# Nanobody variants against a YCII-related domain-containing protein

The target was a bacterial YCII-related domain-containing protein.

Target sequence: MQYVYVLKPARAEIALHRPTPAEEAVIEEHFRYQEELNRRGIVLLAGHTTLEDERAFALCVIEAPSEPVARDIMNKDPAVWQGIMTGELFPFRVTMMAEHALQS

Starting nanobody, numbered sequentially along the chain: EVQLVESGGGLVQPGGSLRLSCTASGMDGSVDFMGWYRQAPGNQRELAATIFNDGEIKYADSVKGRFTISRDKNTVYLQMNSLKPEDTAVYYCHLRYSGGTNPQKPYWGQGTQVTVSS

Predicted complex (target, then binder):
């Protein structure tokens, strides 16, 4: 089953791309978390807005067997449990995806 | 209204022990996770320990092997052993709760002082 979790900055300075060094380290750990899950086929898609204002968000589309497992995946994201982002989880369905979307 | 009640702080000599507890109430749904942060004077609030609903635990490197977090329903405990002066801080209970609301919301206790001094 598929889910999406949406992350929003817990502090306005993060939305303005002005994290502290400690917050920057958490953001790096967050990327590594999602990269590892993507390698394992759990994260299907991850990305974030390039906005520099309060509307900024990130999202992560995941495959999980149930909502409790999906919620655990969101909560274990370093950005969530270390407090720099708040998370919102939704049931989701990927209806299409281009095979070459990530070619550069 | 979500409320967090902390207890167990105090003054202790180096090498001593304290046990903190925090009970969350006023939720109309499930807690996402609970933990403890601490803030020494002049510093930013930092993680000490977090426990997730599946029982997985994360500790800050500075407390590993000395602190133990545990949870019983909506009460979280922090057993602090081999306390050092650098553990002196205000300890805050932390709760993430998404019952009735989405996104999840962070909640903080009022803090309990831990002072390690000879």
């Amino acid at each position: 089953m598929q889910y999406v979790y949406v992350l929003k900055p817990a502090r306005a300075e993060i939305a303005l791309h002005r994290p502290t060094p400690a917050e920057e380290a958490v953001i790096e750990e967050h990327f590594r978390y999602q990269e590892e899950l993507n390698r394992r086929g759990i994260v299907l898609l991850a990305g974030h807005t390039t906005l520099e204002d309060e509307r900024a968000f990130a999202l992560c589309v995941i495959e999980a067997p149930s909502e409790p497992v999906a919620r655990d995946i969101m909560n274990k994201d370093p950005a969530v449990w270390q407090g720099i982002m708040t998370g919102e989880l939704f049931p989701f369905r990927v209806t299409m995806m281009a095979e070459h979307a990530l070619q550069s | 209204e979500v409320q967090l009640v902390e207890s167990g702080g105090g003054l202790v000599q180096p090498g001593g022990s304290l046990r903190l507890s925090c009970t969350a109430s006023g939720m109309d749904g499930s807690v996402d996770f609970m933990g403890w942060y601490r803030q020494a004077p002049g510093n930013q609030r930092e993680l000490a320990a977090t426990i997730f609903n599946d029982g997985e635990i994360k500790y800050a490197d500075s407390v590993k092997g000395r602190f133990t977090i545990s949870r019983d329903k909506n009460t979280v405990y922090l057993q602090m052993n081999s306390l050092k002066p650098e553990d002196t801080a205000v300890y805050y209970c932390h709760l993430r709760y998404s019952g009735g609301t989405n996104p999840q919301k962070p909640y903080w206790g009022q803090g309990t002082q831990v002072t390690v001094s000879s």

All structures and binding effects described here were predicted by computation, and none was measured in an experiment.

## CDR1 and CDR2 along the target's helices

The first variant combined D32E in CDR1 with K58V in CDR2 and was predicted to diminish binding relative to the starting design. Binder D32 had rested against target N75, and K58 against target W81. Glutamate keeps the charge but reaches farther, while valine lacks the long stem that lysine can lay along an aromatic ring. Either could have disturbed the fit, but the variant could not be placed reliably on the target, and the start remained the running best.

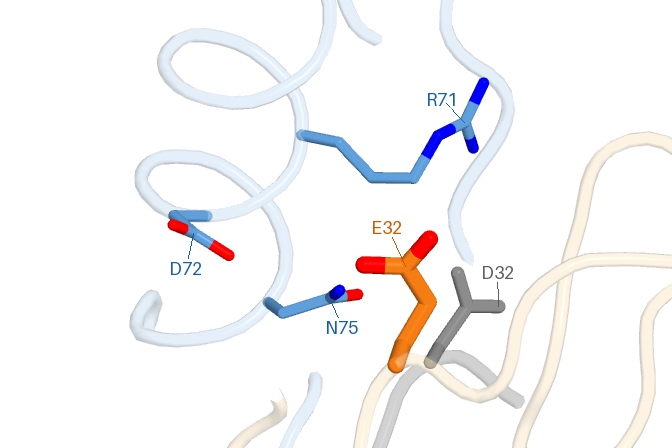
D32E near target R71, D72 and N75, with the variant laid onto the earlier pose, the old side chain in gray, the new one in orange and target residues in blue. In every panel, a dashed line is a polar contact in that particular model; the text counts only contacts that most of the models share.

Pairing D32Q with N53K in CDR2 was expected to hurt severely. Binder N53 had only grazed target D72, so a lysine there might have found an acidic partner, yet no dependable binding pose emerged. Glutamine both lengthened residue 32 and removed its charge. The two effects could not be separated from that of the lysine, and the pair was dropped.

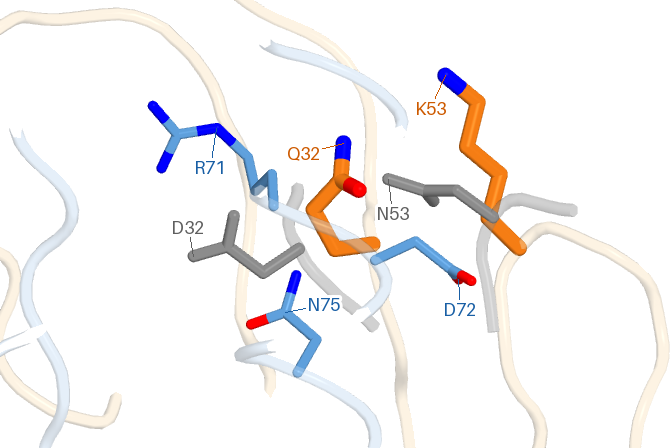
D32Q and N53K with target R71, D72 and N75.

## CDR3 and the surroundings of target W81

T101D, in CDR3, was predicted to be harmless but no improvement. Neither threonine nor aspartate kept up any contact with the target, so the added charge presumably faced solvent. The running best did not change.

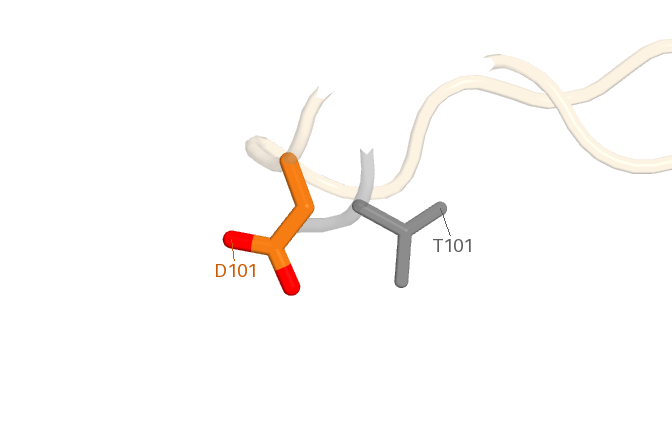
T101D, with no target residue close enough to be drawn.

The CDR2 mutation T50K was inferior by the score. The small threonine had sat at the edge of target W81, hardly in contact, and with lysine the model found no convincing placement. A long, charged side chain may have crowded the space around the tryptophan, which binder F33, L47, F52 and K58 all leaned on. Threonine stayed.

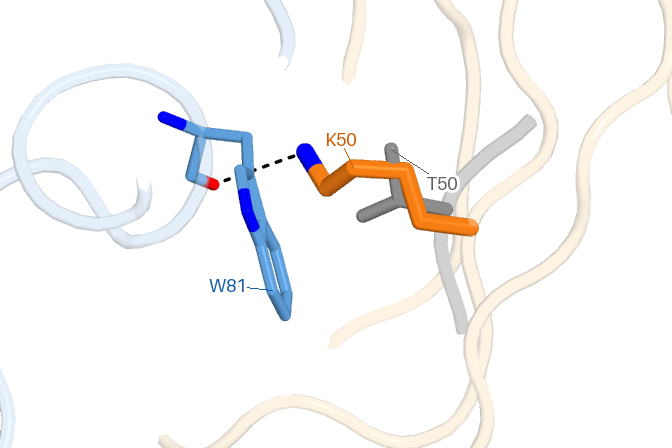
T50K beside target W81.

P103R in CDR3 was predicted to boost binding and became the running best. Proline had simply lain against E88 on a target strand. Arginine preserved that packing, formed a salt bridge with E88, and hydrogen-bonded to both the side chain and backbone of target T86. A flexible, positive hydrogen-bond donor suits such an acidic, polar surface.

The model also shifted elsewhere. Binder D32 gained a salt bridge to target R71 and a hydrogen bond to target N75, and binder S98 bonded to R71, while binder R96 lost its bond to the backbone of target V80. The benefit may therefore have come partly from the whole nanobody settling differently.

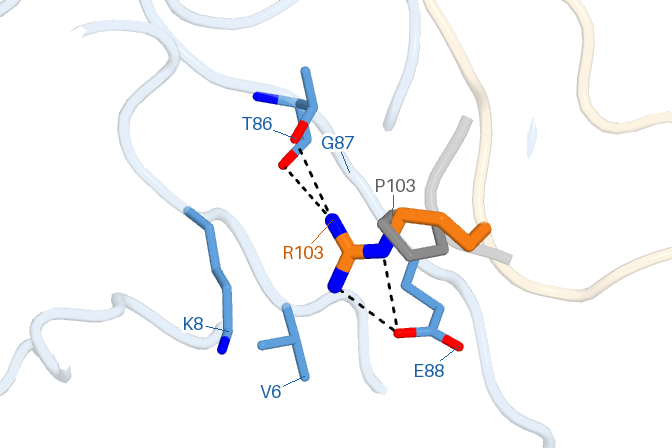
P103R with target V6, K8, T86, G87 and E88.

Adding S98T in CDR3 left predicted binding about the same. The serine's hydrogen bond to target R71 gave way to a glancing contact from threonine. Binder N102 also lost its packing on target L89 and F90, and exchanged its backbone-to-backbone bond with L89 for a different bond to that backbone. The serine's bond was apparently dispensable, but the mutation was not adopted at this step.

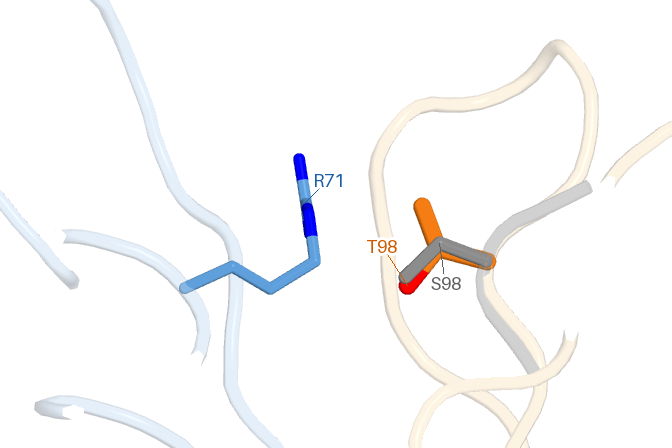
S98T beside target R71.

T50N made no real difference by the score and was set aside. Like threonine, asparagine only brushed target W81. Binder R103 lost its bond to the T86 side chain of the target, and binder Q104 its packing on target G87, without evident cost. Taken with T50K, this suggested that position 50 had room for a compact, neutral residue but not a long, charged one.

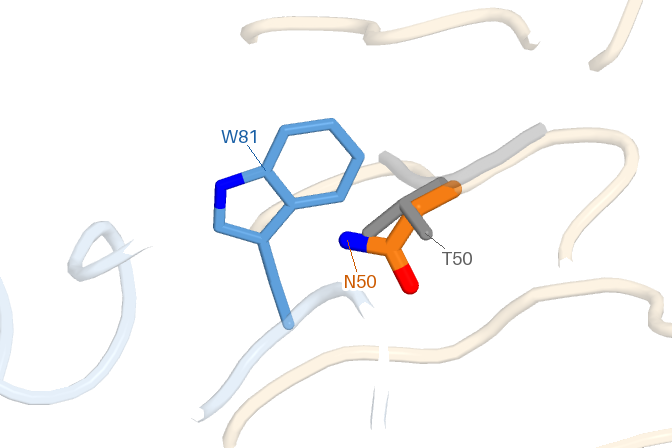
T50N beside target W81.

## CDR3 along the target's strand, with CDR1

F33M in CDR1 together with R96Y in CDR3 was expected neither to help nor to hurt. Methionine kept the phenylalanine's hydrophobic contacts with target V80 and W81 but lost the one with N75. Tyrosine retained the arginine's hydrogen bond to the backbone of target M85, added one to the backbone of V80, and lay against V80 and T86.

Among other shifts, binder Q104 gained contacts with target M74 and G87, while binder D32 lost its salt bridge to target R71 and its hydrogen bond to N75. Gains and losses may have cancelled, and neither mutation was carried forward.

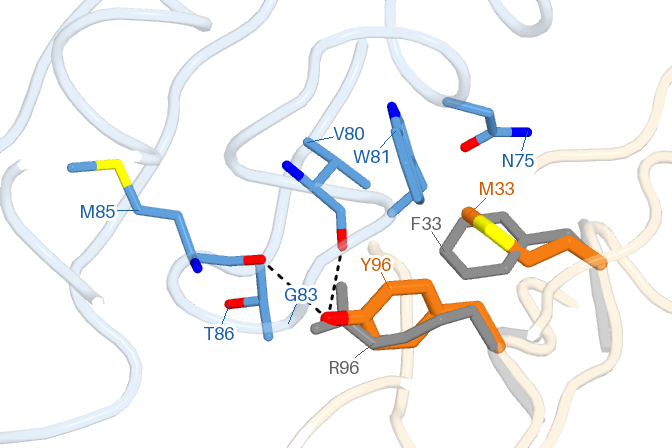
R96Y and F33M with target N75, V80, W81, G83, M85 and T86.

The CDR3 double mutation N102I and Q104L was predicted to be very harmful. In the running best, binder N102 lay across target E88, L89 and F90 and paired its backbone with that of L89. Binder Q104 paired likewise with target G87 and also hydrogen-bonded to target N75. Isoleucine and leucine have no polar side-chain groups, and their branching might have disturbed this close backbone pairing. The variant had no trustworthy pose in which to check that idea, and it was discarded.

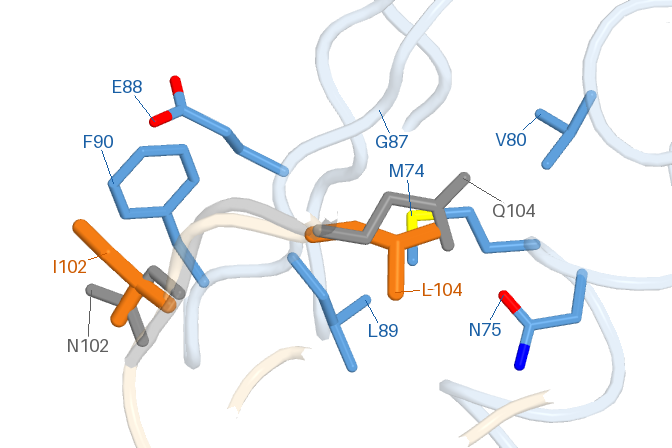
N102I and Q104L with target M74, N75, V80, G87, E88, L89 and F90.

On its own, N102Y was predicted to diminish binding. Tyrosine maintained the backbone pairing with target L89 and the packing on L89 and F90, but traded contact with E88 for contact with P91. Next to it, binder R103 lost its bond to the side chain of target T86, and binder Q104 no longer packed on target G87. The large ring may have pulled the loop out of its best position, although the same neighboring losses had been harmless with T50N. Asparagine was retained.

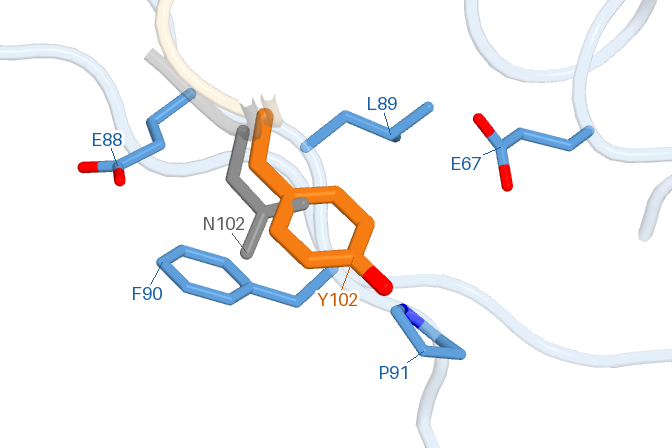
N102Y with target E67, E88, L89, F90 and P91.

A variant carrying D32K and N102L was far inferior by the score. It could not be docked with confidence. Lysine put a positive charge where aspartate had formed a salt bridge with target R71, making repulsion plausible, and leucine replaced the polar residue lying along the target's strand. Either or both could have been responsible, and neither was kept.

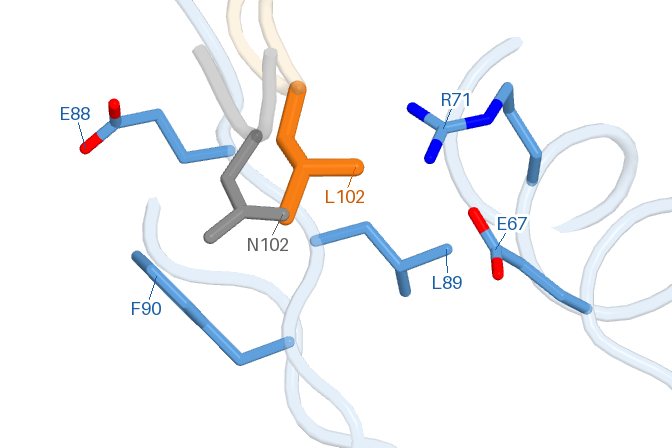
N102L with target E67, R71, E88, L89 and F90.

## The helical face and the flanks of CDR3

S30I in CDR1 with E56D in CDR2 was expected to help, and both entered the running best. Serine had made no lasting contact, whereas isoleucine packed against target R71, whose aliphatic stem offers a nonpolar surface. The shorter aspartate preserved the glutamate's packing and salt bridge with target K76. Elsewhere, binder R103 came to rest on target K8, and binder N102 lost its backbone pairing with target L89. The isoleucine contact was the more visible gain, but neither mutation was tested alone.

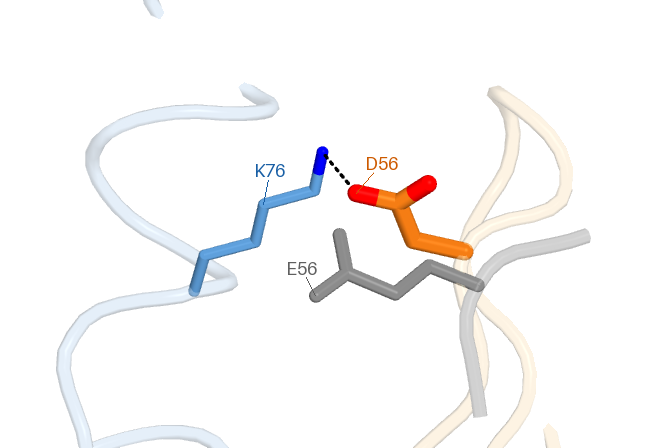
E56D beside target K76.

Tried again on this new background, S98T was superior by the score and was carried forward. By then the serine made only marginal contact with target R71, and threonine did the same, so the contacts did not explain the gain. With no hydrogen bond left to lose, the branched side chain may have steadied the loop. The same mutation could thus fare differently depending on the rest of the design.

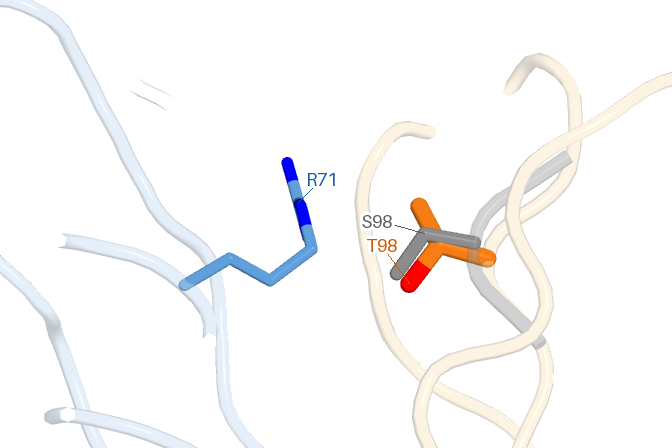
S98T beside target R71.

D32P combined with R96K was predicted to diminish binding sharply. Binder D32 had been forming a salt bridge with target R71 and bonding to target N75 through both side chain and backbone. Proline has neither a carboxylate nor a backbone NH to offer. Binder R96 had been bonding to the backbone of target V80, and lysine is shorter, with fewer donor groups. No reliable complex was obtained to show which change mattered more, and the running best stood.

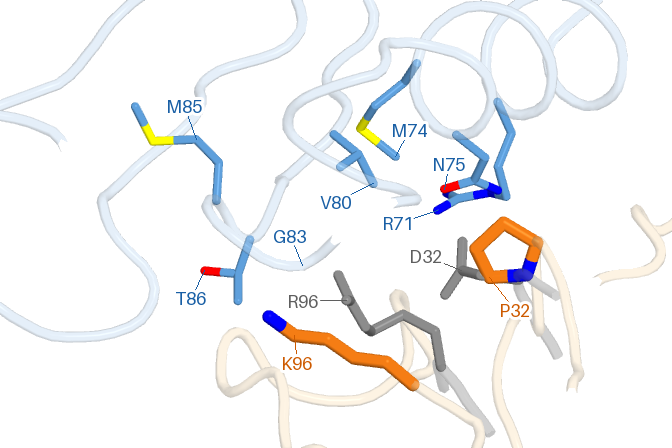
D32P and R96K, laid onto the earlier pose, with target R71, M74, N75, V80, G83, M85 and T86.

The single mutation F33S was expected to hurt badly and was rejected. The phenylalanine ring had covered target N75, V80 and W81, while serine made no sustained contact at all. Binder Q104 also lost its packing on target G87. Since methionine had been tolerated alongside R96Y, the likely requirement here was hydrophobic bulk, not necessarily a ring.

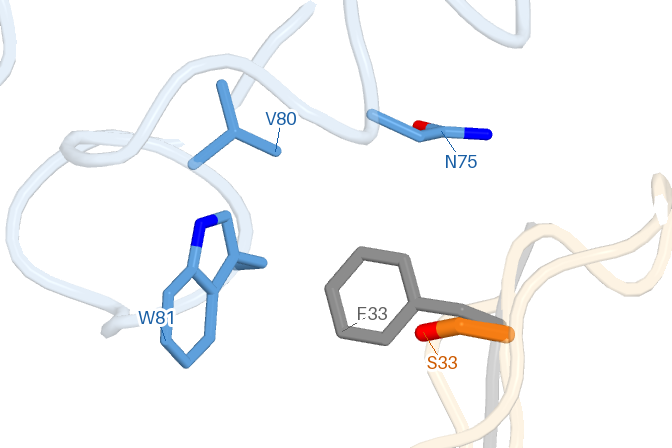
F33S with target N75, V80 and W81.

In CDR2, F52L was predicted to be harmful. Leucine still met target N75 and K76 but no longer reached W81. Binder D56 lost its salt bridge to K76, binder D32 lost its backbone bond to N75, and binder R96 switched from the backbone of target V80 to that of G83. The broad ring seemed to span this patch and help position its neighbors, so phenylalanine stayed.

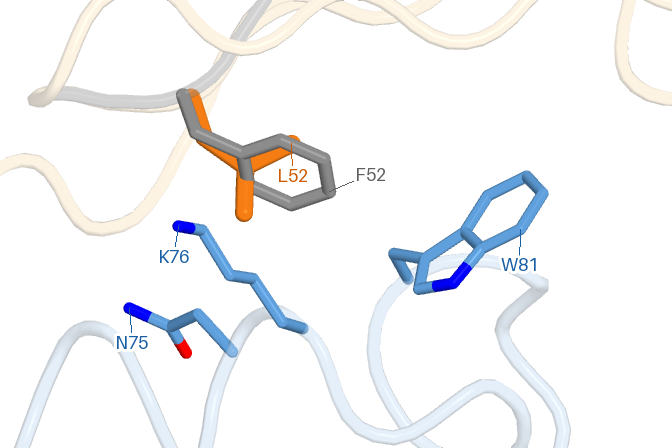
F52L with target N75, K76 and W81.

T101D and P106D, both in CDR3, were together predicted to be helpful and gave a new running best. Binder residue 101 only skimmed target E88 before and after, and residue 106 had no stable target contact in either form, leaving the gain unexplained by contacts. Loop shape or overall charge may have contributed. T101D alone had been neutral, but on a different background, so P106D could not be given sole credit.

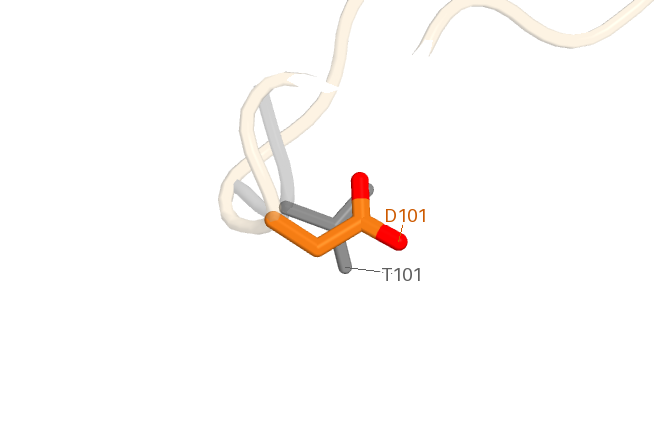
T101D, with no target residue near enough to be shown.

## What this target wants from a binder

The best design carried S30I, E56D, S98T, T101D, P103R and P106D. It was far superior to the start by the score, and its interface was predicted with confidence.

Final sequence: EVQLVESGGGLVQPGGSLRLSCTASGMDGIVDFMGWYRQAPGNQRELAATIFNDGDIKYADSVKGRFTISRDKNTVYLQMNSLKPEDTAVYYCHLRYTGGDNRQKDYWGQGTQVTVSS

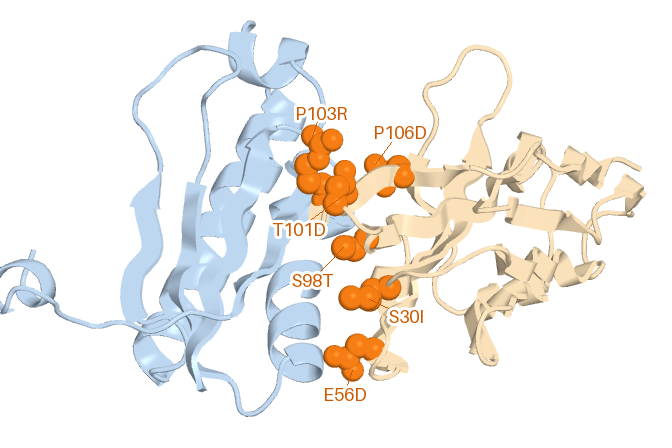
The final complex, with the target in pale blue, the binder in pale orange and the side chains that differ from the start as orange spheres.

The predictions favored large hydrophobic side chains around target V80 and W81. Binder F33 and F52 had the clearest support from single mutations, with L47 and the stem of K58 also lying against the tryptophan. Position 50 was best left compact and neutral.

On the target's helices, the favored design placed acids opposite the basic residues: binder D32 at R71, and D54 and D56 at K76, although D54 also sat close to the like charge of target D72. Binder I30 added nonpolar contact with R71. Every variant that replaced D32 fared worse, though each carried a second mutation.

Along the target's strand, the predictions favored polar residues able to form hydrogen bonds: binder R96 to the backbone of M85, N102 to that of L89, and Q104 to that of G87 as well as to N75. Arginine was preferred over proline at binder position 103, opposite target E88, although only its packing there persisted in the final model.

The changes to avoid, by these predictions, were shrinking binder F33 or F52, putting lysine at position 50 or tyrosine at 102, and, less certainly, replacing D32 or making positions 102 and 104 aliphatic.